# Minibinder variants against a bacterial HTH arsR-type domain-containing protein

The target is a bacterial HTH arsR-type domain-containing protein.

Target sequence: MATDPFAVVAEPQRRRILEQLRGGHATVGELVDRLALPQPTVSKHLKVLRDSGFVTCEVAAQKRVYRLAPGPFEQLDSWLLPYLRLWNHHLDALGHHLARKDATS

Starting binder sequence: SSLSEETIDRIIREIIILAKNGDEEGLERLIEEAVALYESEGQREVLKEIIEEMYEDFKALFAAL

Co-folded model of the target and the binder:
């Protein structure tokens, strides 16, 4: 594939940027201030995020404004869903079993 | 690029057994085997983190007794 969304989100600093953008769009300066990361670091990550489709960049009031794009998140969600569902299922089932076993033993 | 639910369920059941026994060596072996099912390095890295978190969750449940 031309894009690997799993590799993109594996980087913790990129996840922090994406978390900020979930609350709304932002400029590079706003992300730098909010995350306390060096501007070159934020700009480098935004390039990766834009090139991989996680964010879009538009010019508004002569500033570059970044926001989330949905495509790669749809791919991540469909891959993660069975893991999360089965994980929660086993936690619930095991938790009920152990609580019942503890109470009766 | 994704495993069947049956395969995922089998992996999780193995994690539970390992967590019950506190078998850290077995967990490392399971991680190596499970991530090898994916070709994407990103998927392998995410799966490793998921397996490690599952192990700790199940281990905590057993320790609560």
């Amino acid at each position: 594939m031309a894009t690997d969304p799993f590799a993109v989100v594996a980087e913790p600093q990129r996840r922090r940027i994406l978390e900020q953008l979930r609350g709304g769009h932002a400029t590079v300066g706003e992300l730098v201030d909010r995350l306390a990361l060096p501007q070159p670091t934020v700009s480098k990550h935004l390039k990766v995020l834009r090139d991989s489709g996680f964010v879009t960049c538009e010019v508004a009031a002569q500033k570059r404004v970044y926001r989330l794009a949905p495509g790669p998140f749809e791919q991540l969600d469909s891959w993660l869903l069975p893991y999360l569902r089965l994980w929660n299922h086993h936690l619930d089932a095991l938790g009920h079993h152990l609580a019942r076993k503890d109470a009766t033993s | 690029s994704s495993l069947s639910e049956e395969t995922i369920d089998r992996i999780i059941r193995e994690i539970i057994i390992l967590a019950k026994n506190g078998d850290e060596e077995g967990l490392e072996r399971l991680i190596e085997e499970a991530v090898a099912l994916y070709e994407s390095e990103g998927q392998r890295e995410v799966l490793k983190e998921i397996i490690e978190e599952m192990y700790e969750d199940f281990k905590a449940l057993f320790a609560a007794l």

All structures and binding outcomes here are computed predictions, not measurements.

## Trial 1: I8L, I16F, L65T

The starting binder is our first baseline. In its helix 1, I8 rests against target P82, Y83 and L86, and I16 against target H90; its terminal L65 meets target L98. After I8L, I16F and L65T, the predicted affinity is much lower. The variant has no reliable modelled placement, so contacts cannot tell us which mutation is responsible.

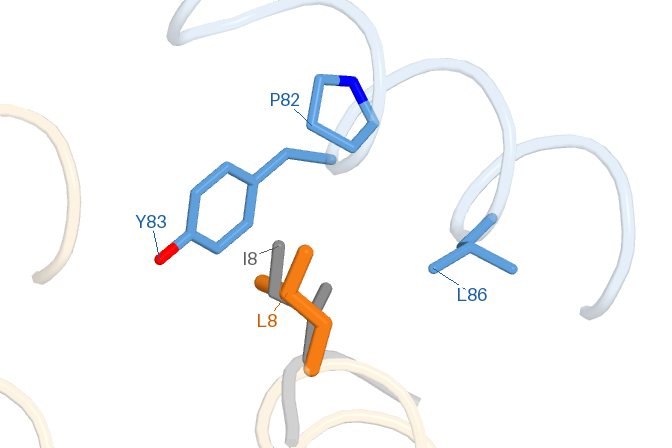
I8L overlaid on the baseline pose, with the old side chain gray, the new one orange, and target P82, Y83 and L86 blue. These views use one predicted model apiece and draw its polar contacts as dashes; the text counts only contacts that most of the models share.

## Trial 2: F58L, L65V

Binder F58, in helix 3, lies against target H90 and L91, while L65 touches target L98. In the F58L, L65V variant, predicted recognition of the target is poorer, and the baseline stays. The bound arrangement is uncertain, but both replacements are smaller and may cover less nonpolar surface.

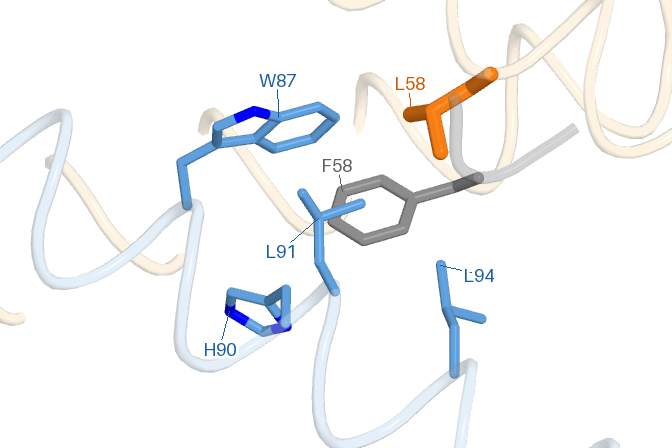
F58L beside target W87, H90, L91 and L94.

## Trial 3: F58H, F62Y

These phenylalanines sit a turn apart on binder helix 3, F58 against target H90 and L91, and F62 against target L94. F58H with F62Y is a large predicted loss for binding. No dependable pose emerges. Both positions remain aromatic but gain polar atoms, which may be costly to bury against leucines.

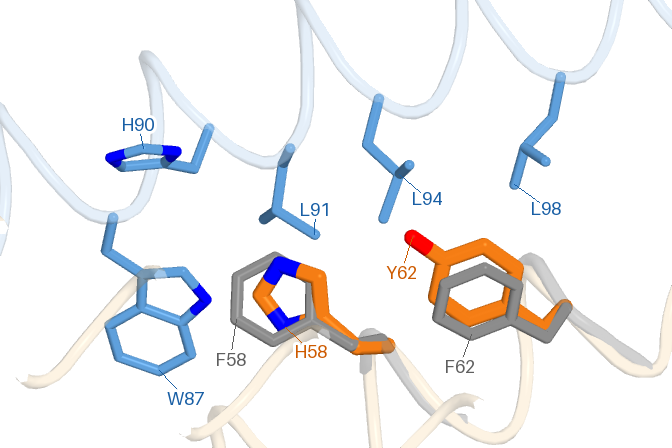
F58H and F62Y overlaid on the baseline pose, near target H90, L91 and L94.

## Trial 4: I12V, D57G

I12, in binder helix 1, contacts target L86 and H90. D57, in helix 3, leans on target W87 and hydrogen-bonds to it. Carrying I12V and D57G, the binder is predicted to bind less well than the baseline. Its new contacts are unresolved. Valine shortens a nonpolar side chain, while glycine removes a hydrogen-bond acceptor and tends to destabilize helices; either could contribute.

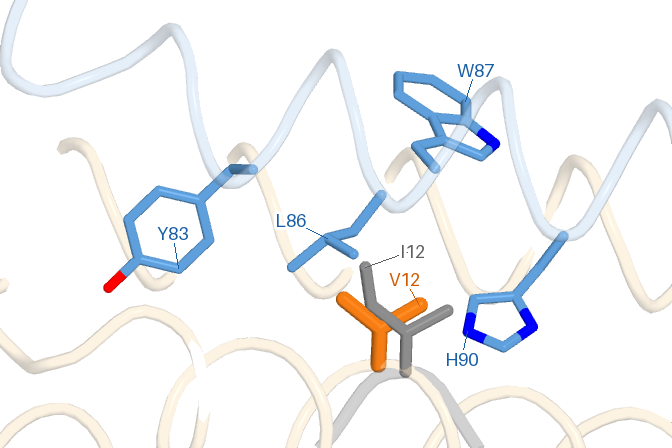
I12V among target Y83, L86, W87 and H90.

## Trial 5: Q43F, D57H, L61Y

Along binder helix 3, Q43 touches target F6 and W79, D57 hydrogen-bonds to target W87, and L61 meets target L94 and G95. After Q43F, D57H and L61Y, the computed affinity falls sharply. The binder cannot be placed with confidence. Three new rings on one face may be too bulky to let the helix settle against the target.

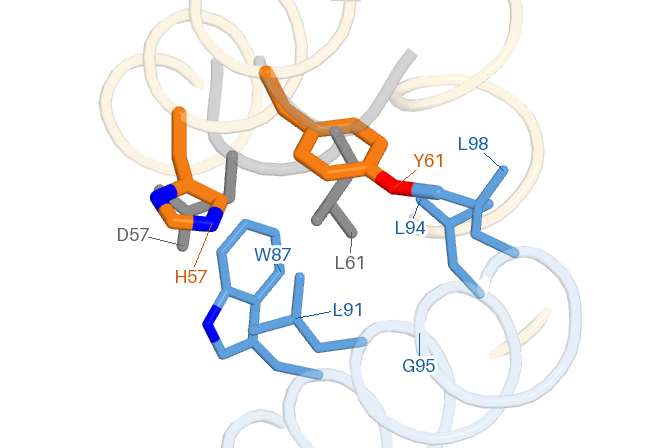
L61Y and D57H near target W87, L91, L94 and G95.

## Trial 6: Y38N, Q43Y

Binder loop residue Y38 lies against target W79 and hydrogen-bonds to target Y83. Nearby, Q43 contacts target F6 and W79. In the Y38N, Q43Y variant, modelled recognition is much poorer. There is no trustworthy pose to explain this. As in trial 5, an aromatic ring at position 43 accompanies a large loss, though neither trial isolates it.

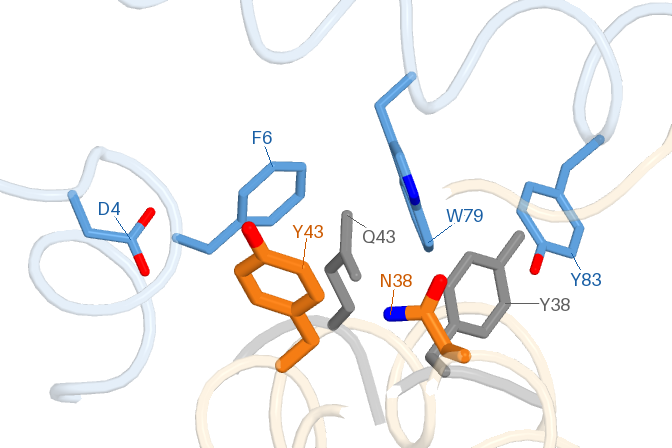
Q43Y and Y38N with target D4, F6, W79 and Y83.

## Trial 7: S40L, L47Y

S40, in a binder loop, hydrogen-bonds to target D4, and L47, in helix 3, touches target Y83. Together, S40L and L47Y are a large loss for predicted binding, so the starting design remains the baseline. The geometry is uncertain, but a leucine side chain cannot keep serine's hydrogen bond, and the new tyrosine may crowd target Y83.

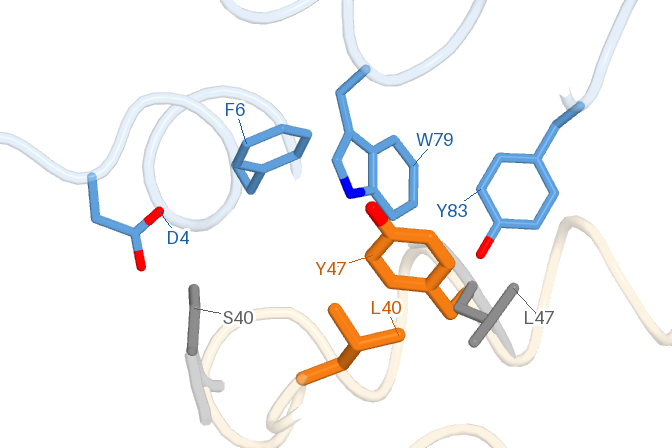
L47Y and S40L overlaid on the baseline pose, with target D4, F6, W79 and Y83.

## Trial 8: S2N, I50L

S2, in the binder's N-terminal loop, only grazes target W79, while I50, in helix 3, contacts target W79 and W87. Carrying S2N and I50L, the binder improves in predicted binding and becomes the baseline.

L50 now meets target Y83 and W87, and binder F58 also reaches W87. N2 makes no consistent target contact. This suggests that leucine's different branching fits the aromatic patch better, although the two mutations are not tested separately.

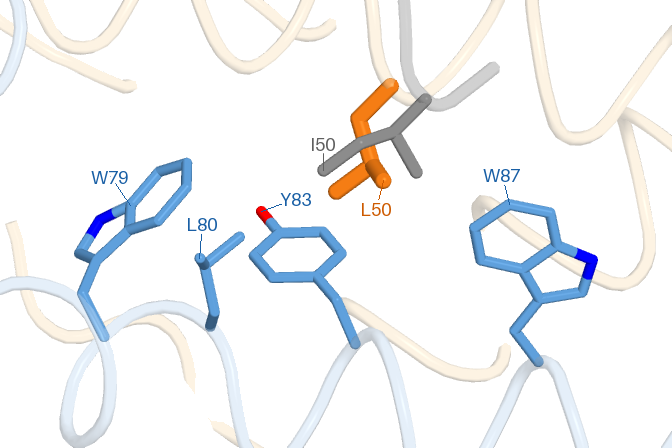
I50L among target W79, L80, Y83 and W87.

## Trial 9: E49I, L65W

E49, in binder helix 3, forms a salt bridge with target R15, and the terminal L65 touches target L98. After E49I and L65W, the predicted affinity is higher, and both mutations are carried forward.

I49 trades the salt bridge for nonpolar contact with target A10, while W65 spreads across target L98, A99 and D102. Binder L50 gains target W79 and L80, and both L50 and F58 lose target W87. The added nonpolar coverage plausibly outweighs these losses, but the credit belongs to the pair.

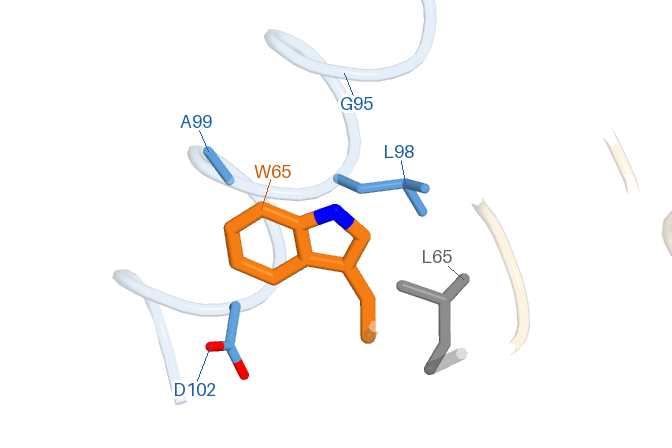
L65W beside target G95, L98, A99 and D102.

## Trial 10: E5D, Y38L, L61V

E5, in binder helix 1, touches target P82 and forms a salt bridge with target R85. Y38 engages target W79 and Y83, and L61 meets target L94 and G95. In the E5D, Y38L, L61V variant, predicted recognition is better, making it the new baseline.

Each new side chain does less: D5 keeps only the salt bridge, L38 just brushes target W79, and V61 keeps target L94. However, the binder's S1 backbone and N2 gain hydrogen bonds to target W79. Removing the tyrosine may let the N-terminus settle there, though no single mutation is isolated.

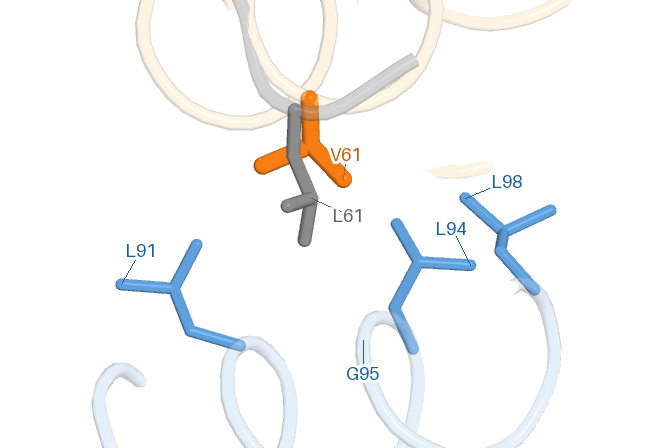
L61V near target L91, L94, G95 and L98.

## Trial 11: V46F, I49M

In binder helix 3, V46 sits against target F6 and W79, and I49 against target A10. V46F with I49M is a large predicted loss for binding, and neither is kept.

F46 additionally reaches target V9 and L80, and binder S40 and G42 gain hydrogen bonds to target D4. Meanwhile, M49 turns to target R15, and binder E45 also loses target A10. New contacts need not mean a better fit: the ring may push this end of the helix out of position.

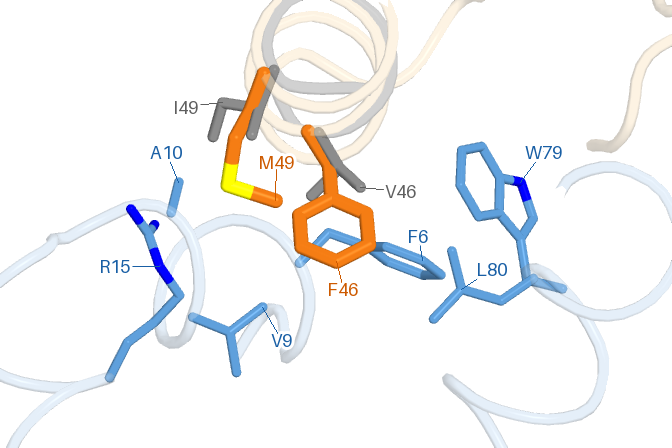
V46F and I49M with target F6, V9, A10, R15, W79 and L80.

## Trial 12: D5E, I49L, D57T

Binder D5 pairs with target R85, I49 touches target A10, and D57 hydrogen-bonds to target W87. Carrying D5E, I49L and D57T, the binder is about unchanged in predicted binding, so the baseline stands.

E5 keeps the salt bridge and regains target P82, while L49 only skims target R15. T57 lacks the hydrogen bond but contacts target W87 and L91, and binder F58 regains W87. Small gains and losses may cancel.

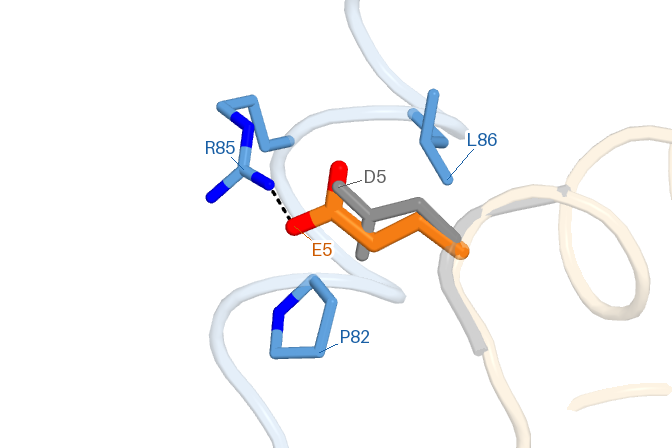
D5E beside target P82, R85 and L86.

## Trial 13: E53R, V61L

On binder helix 3, E53 lies against target W87 and V61 against target L94. After E53R and V61L, the expected affinity is about the same, and neither is adopted.

R53 still contacts target W87, although its positive charge is now near target R15. L61 regains target G95. Either both changes matter little, or the extra contact offsets some charge repulsion.

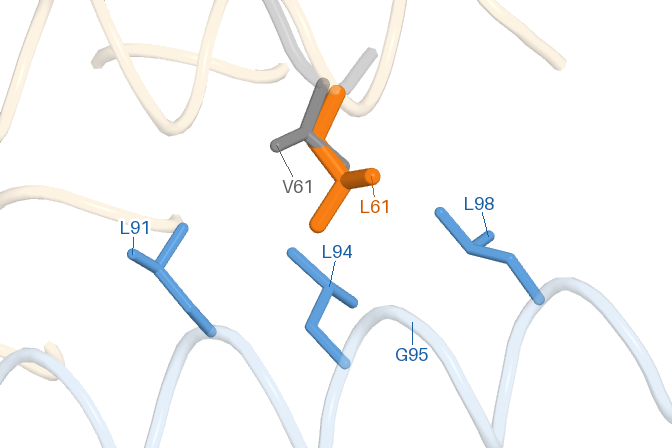
V61L near target L91, L94, G95 and L98.

## Trial 14: I8T, V46L, D57N

Binder I8 contacts target P82, Y83 and L86; V46 meets target F6 and W79; and D57 hydrogen-bonds to target W87. In the I8T, V46L, D57N variant, predicted recognition is poorer than the baseline's.

N57 preserves the hydrogen bond and adds target L91, and L46 adds target V9. However, T8 loses target P82, and binder S1 loses its hydrogen bond to target W79. Polarity at position 8 and extra bulk at 46 are both plausible causes.

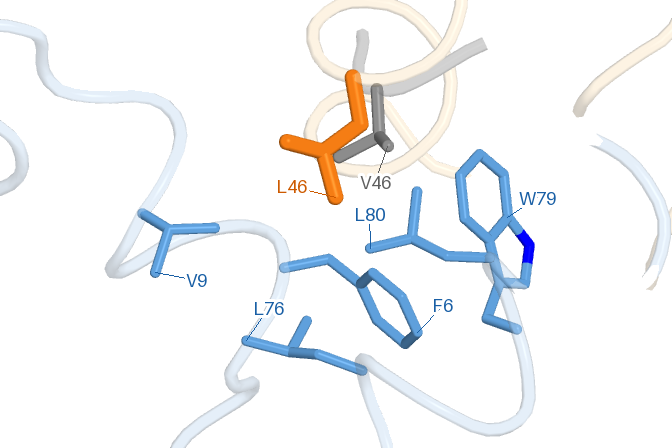
V46L among target F6, V9, L76, W79 and L80.

## Trial 15: I8V, S40G, V46W

Binder I8 again starts against target P82, Y83 and L86, and V46 against target F6 and W79. Loop residue S40 has only marginal contact with target D4. Combining I8V, S40G and V46W is a large loss for computed binding, and the baseline stays.

W46 adds target V9 and a hydrogen bond to the target F6 backbone. V8 loses target P82, and G40 makes no lasting contact. Binder S1 loses its bond to target W79, and E45 leaves target A10, as in trial 11. Crowding at position 46 is again a reasonable inference.

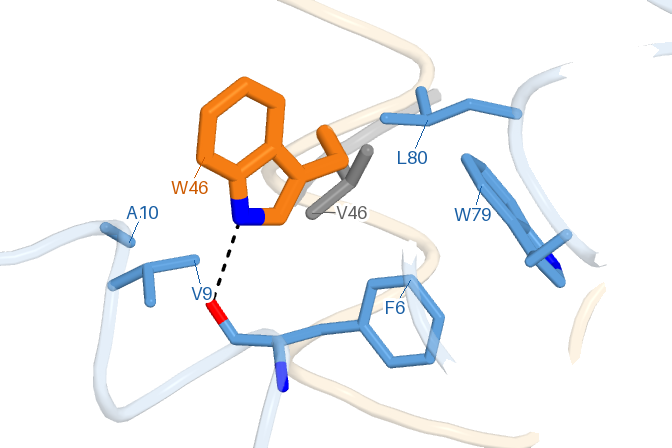
V46W among target F6, V9, A10, W79 and L80.

## Trial 16: L3Y, L50V, F58L

Binder loop residue L3 lightly brushes target Y83. L50 contacts target W79, L80 and Y83, and F58 meets target H90 and L91. Carrying L3Y, L50V and F58L, the binder is impaired in predicted binding relative to the baseline.

Y3 remains peripheral, V50 scarcely reaches target L80, and L58 shifts to target W87. Despite some new contacts elsewhere, binder S1 and N2 lose part of their hold on target W79. The smaller side chains at 50 and 58 probably leave the interface underfilled.

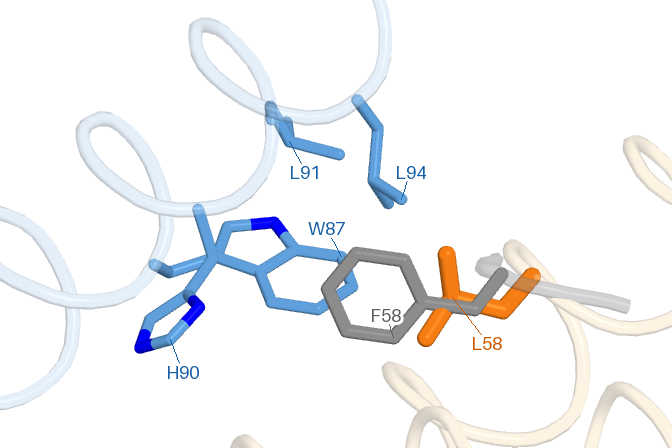
F58L with target W87, H90, L91 and L94.

## What this target wants from a binder

The best design is that of trial 10, which carries S2N, E5D, Y38L, E49I, I50L, L61V and L65W. It is predicted to bind far better than the start, with a confidently modelled interface.

Final binder sequence: SNLSDETIDRIIREIIILAKNGDEEGLERLIEEAVALLESEGQREVLKILIEEMYEDFKAVFAAW

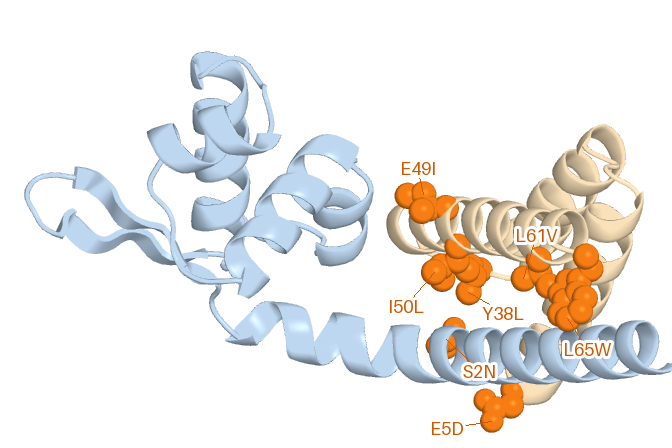
The final complex, with the target pale blue, the binder pale orange, and side chains that differ from the start as orange spheres.

The predictions favor a largely nonpolar face on binder helices 1 and 3, laid along the target's helical surface from W79 to D102. On helix 1, they favor isoleucines at 8, 12 and 16, covering target P82, Y83, L86 and H90, with either acidic residue at 5 facing target R85. On helix 3, they favor a compact valine at 46 against target F6 and W79, leucines at 47 and 50 around target Y83, and phenylalanines at 58 and 62 along target H90, L91 and L94.

At the edges, the preferred design places I49 on target A10 and W65 over target L98, while its N-terminus hydrogen-bonds to target W79. Binder positions 53 and 61 appear to tolerate some variation, as does 57 with threonine.

The predictions disfavor variants with rings at binder positions 43, 46 or 47, smaller side chains at 8, 12, 50 or 58, added polarity at 8, 58 or 62, or glycine at 57. Because every trial combines mutations, each single-position preference remains an inference.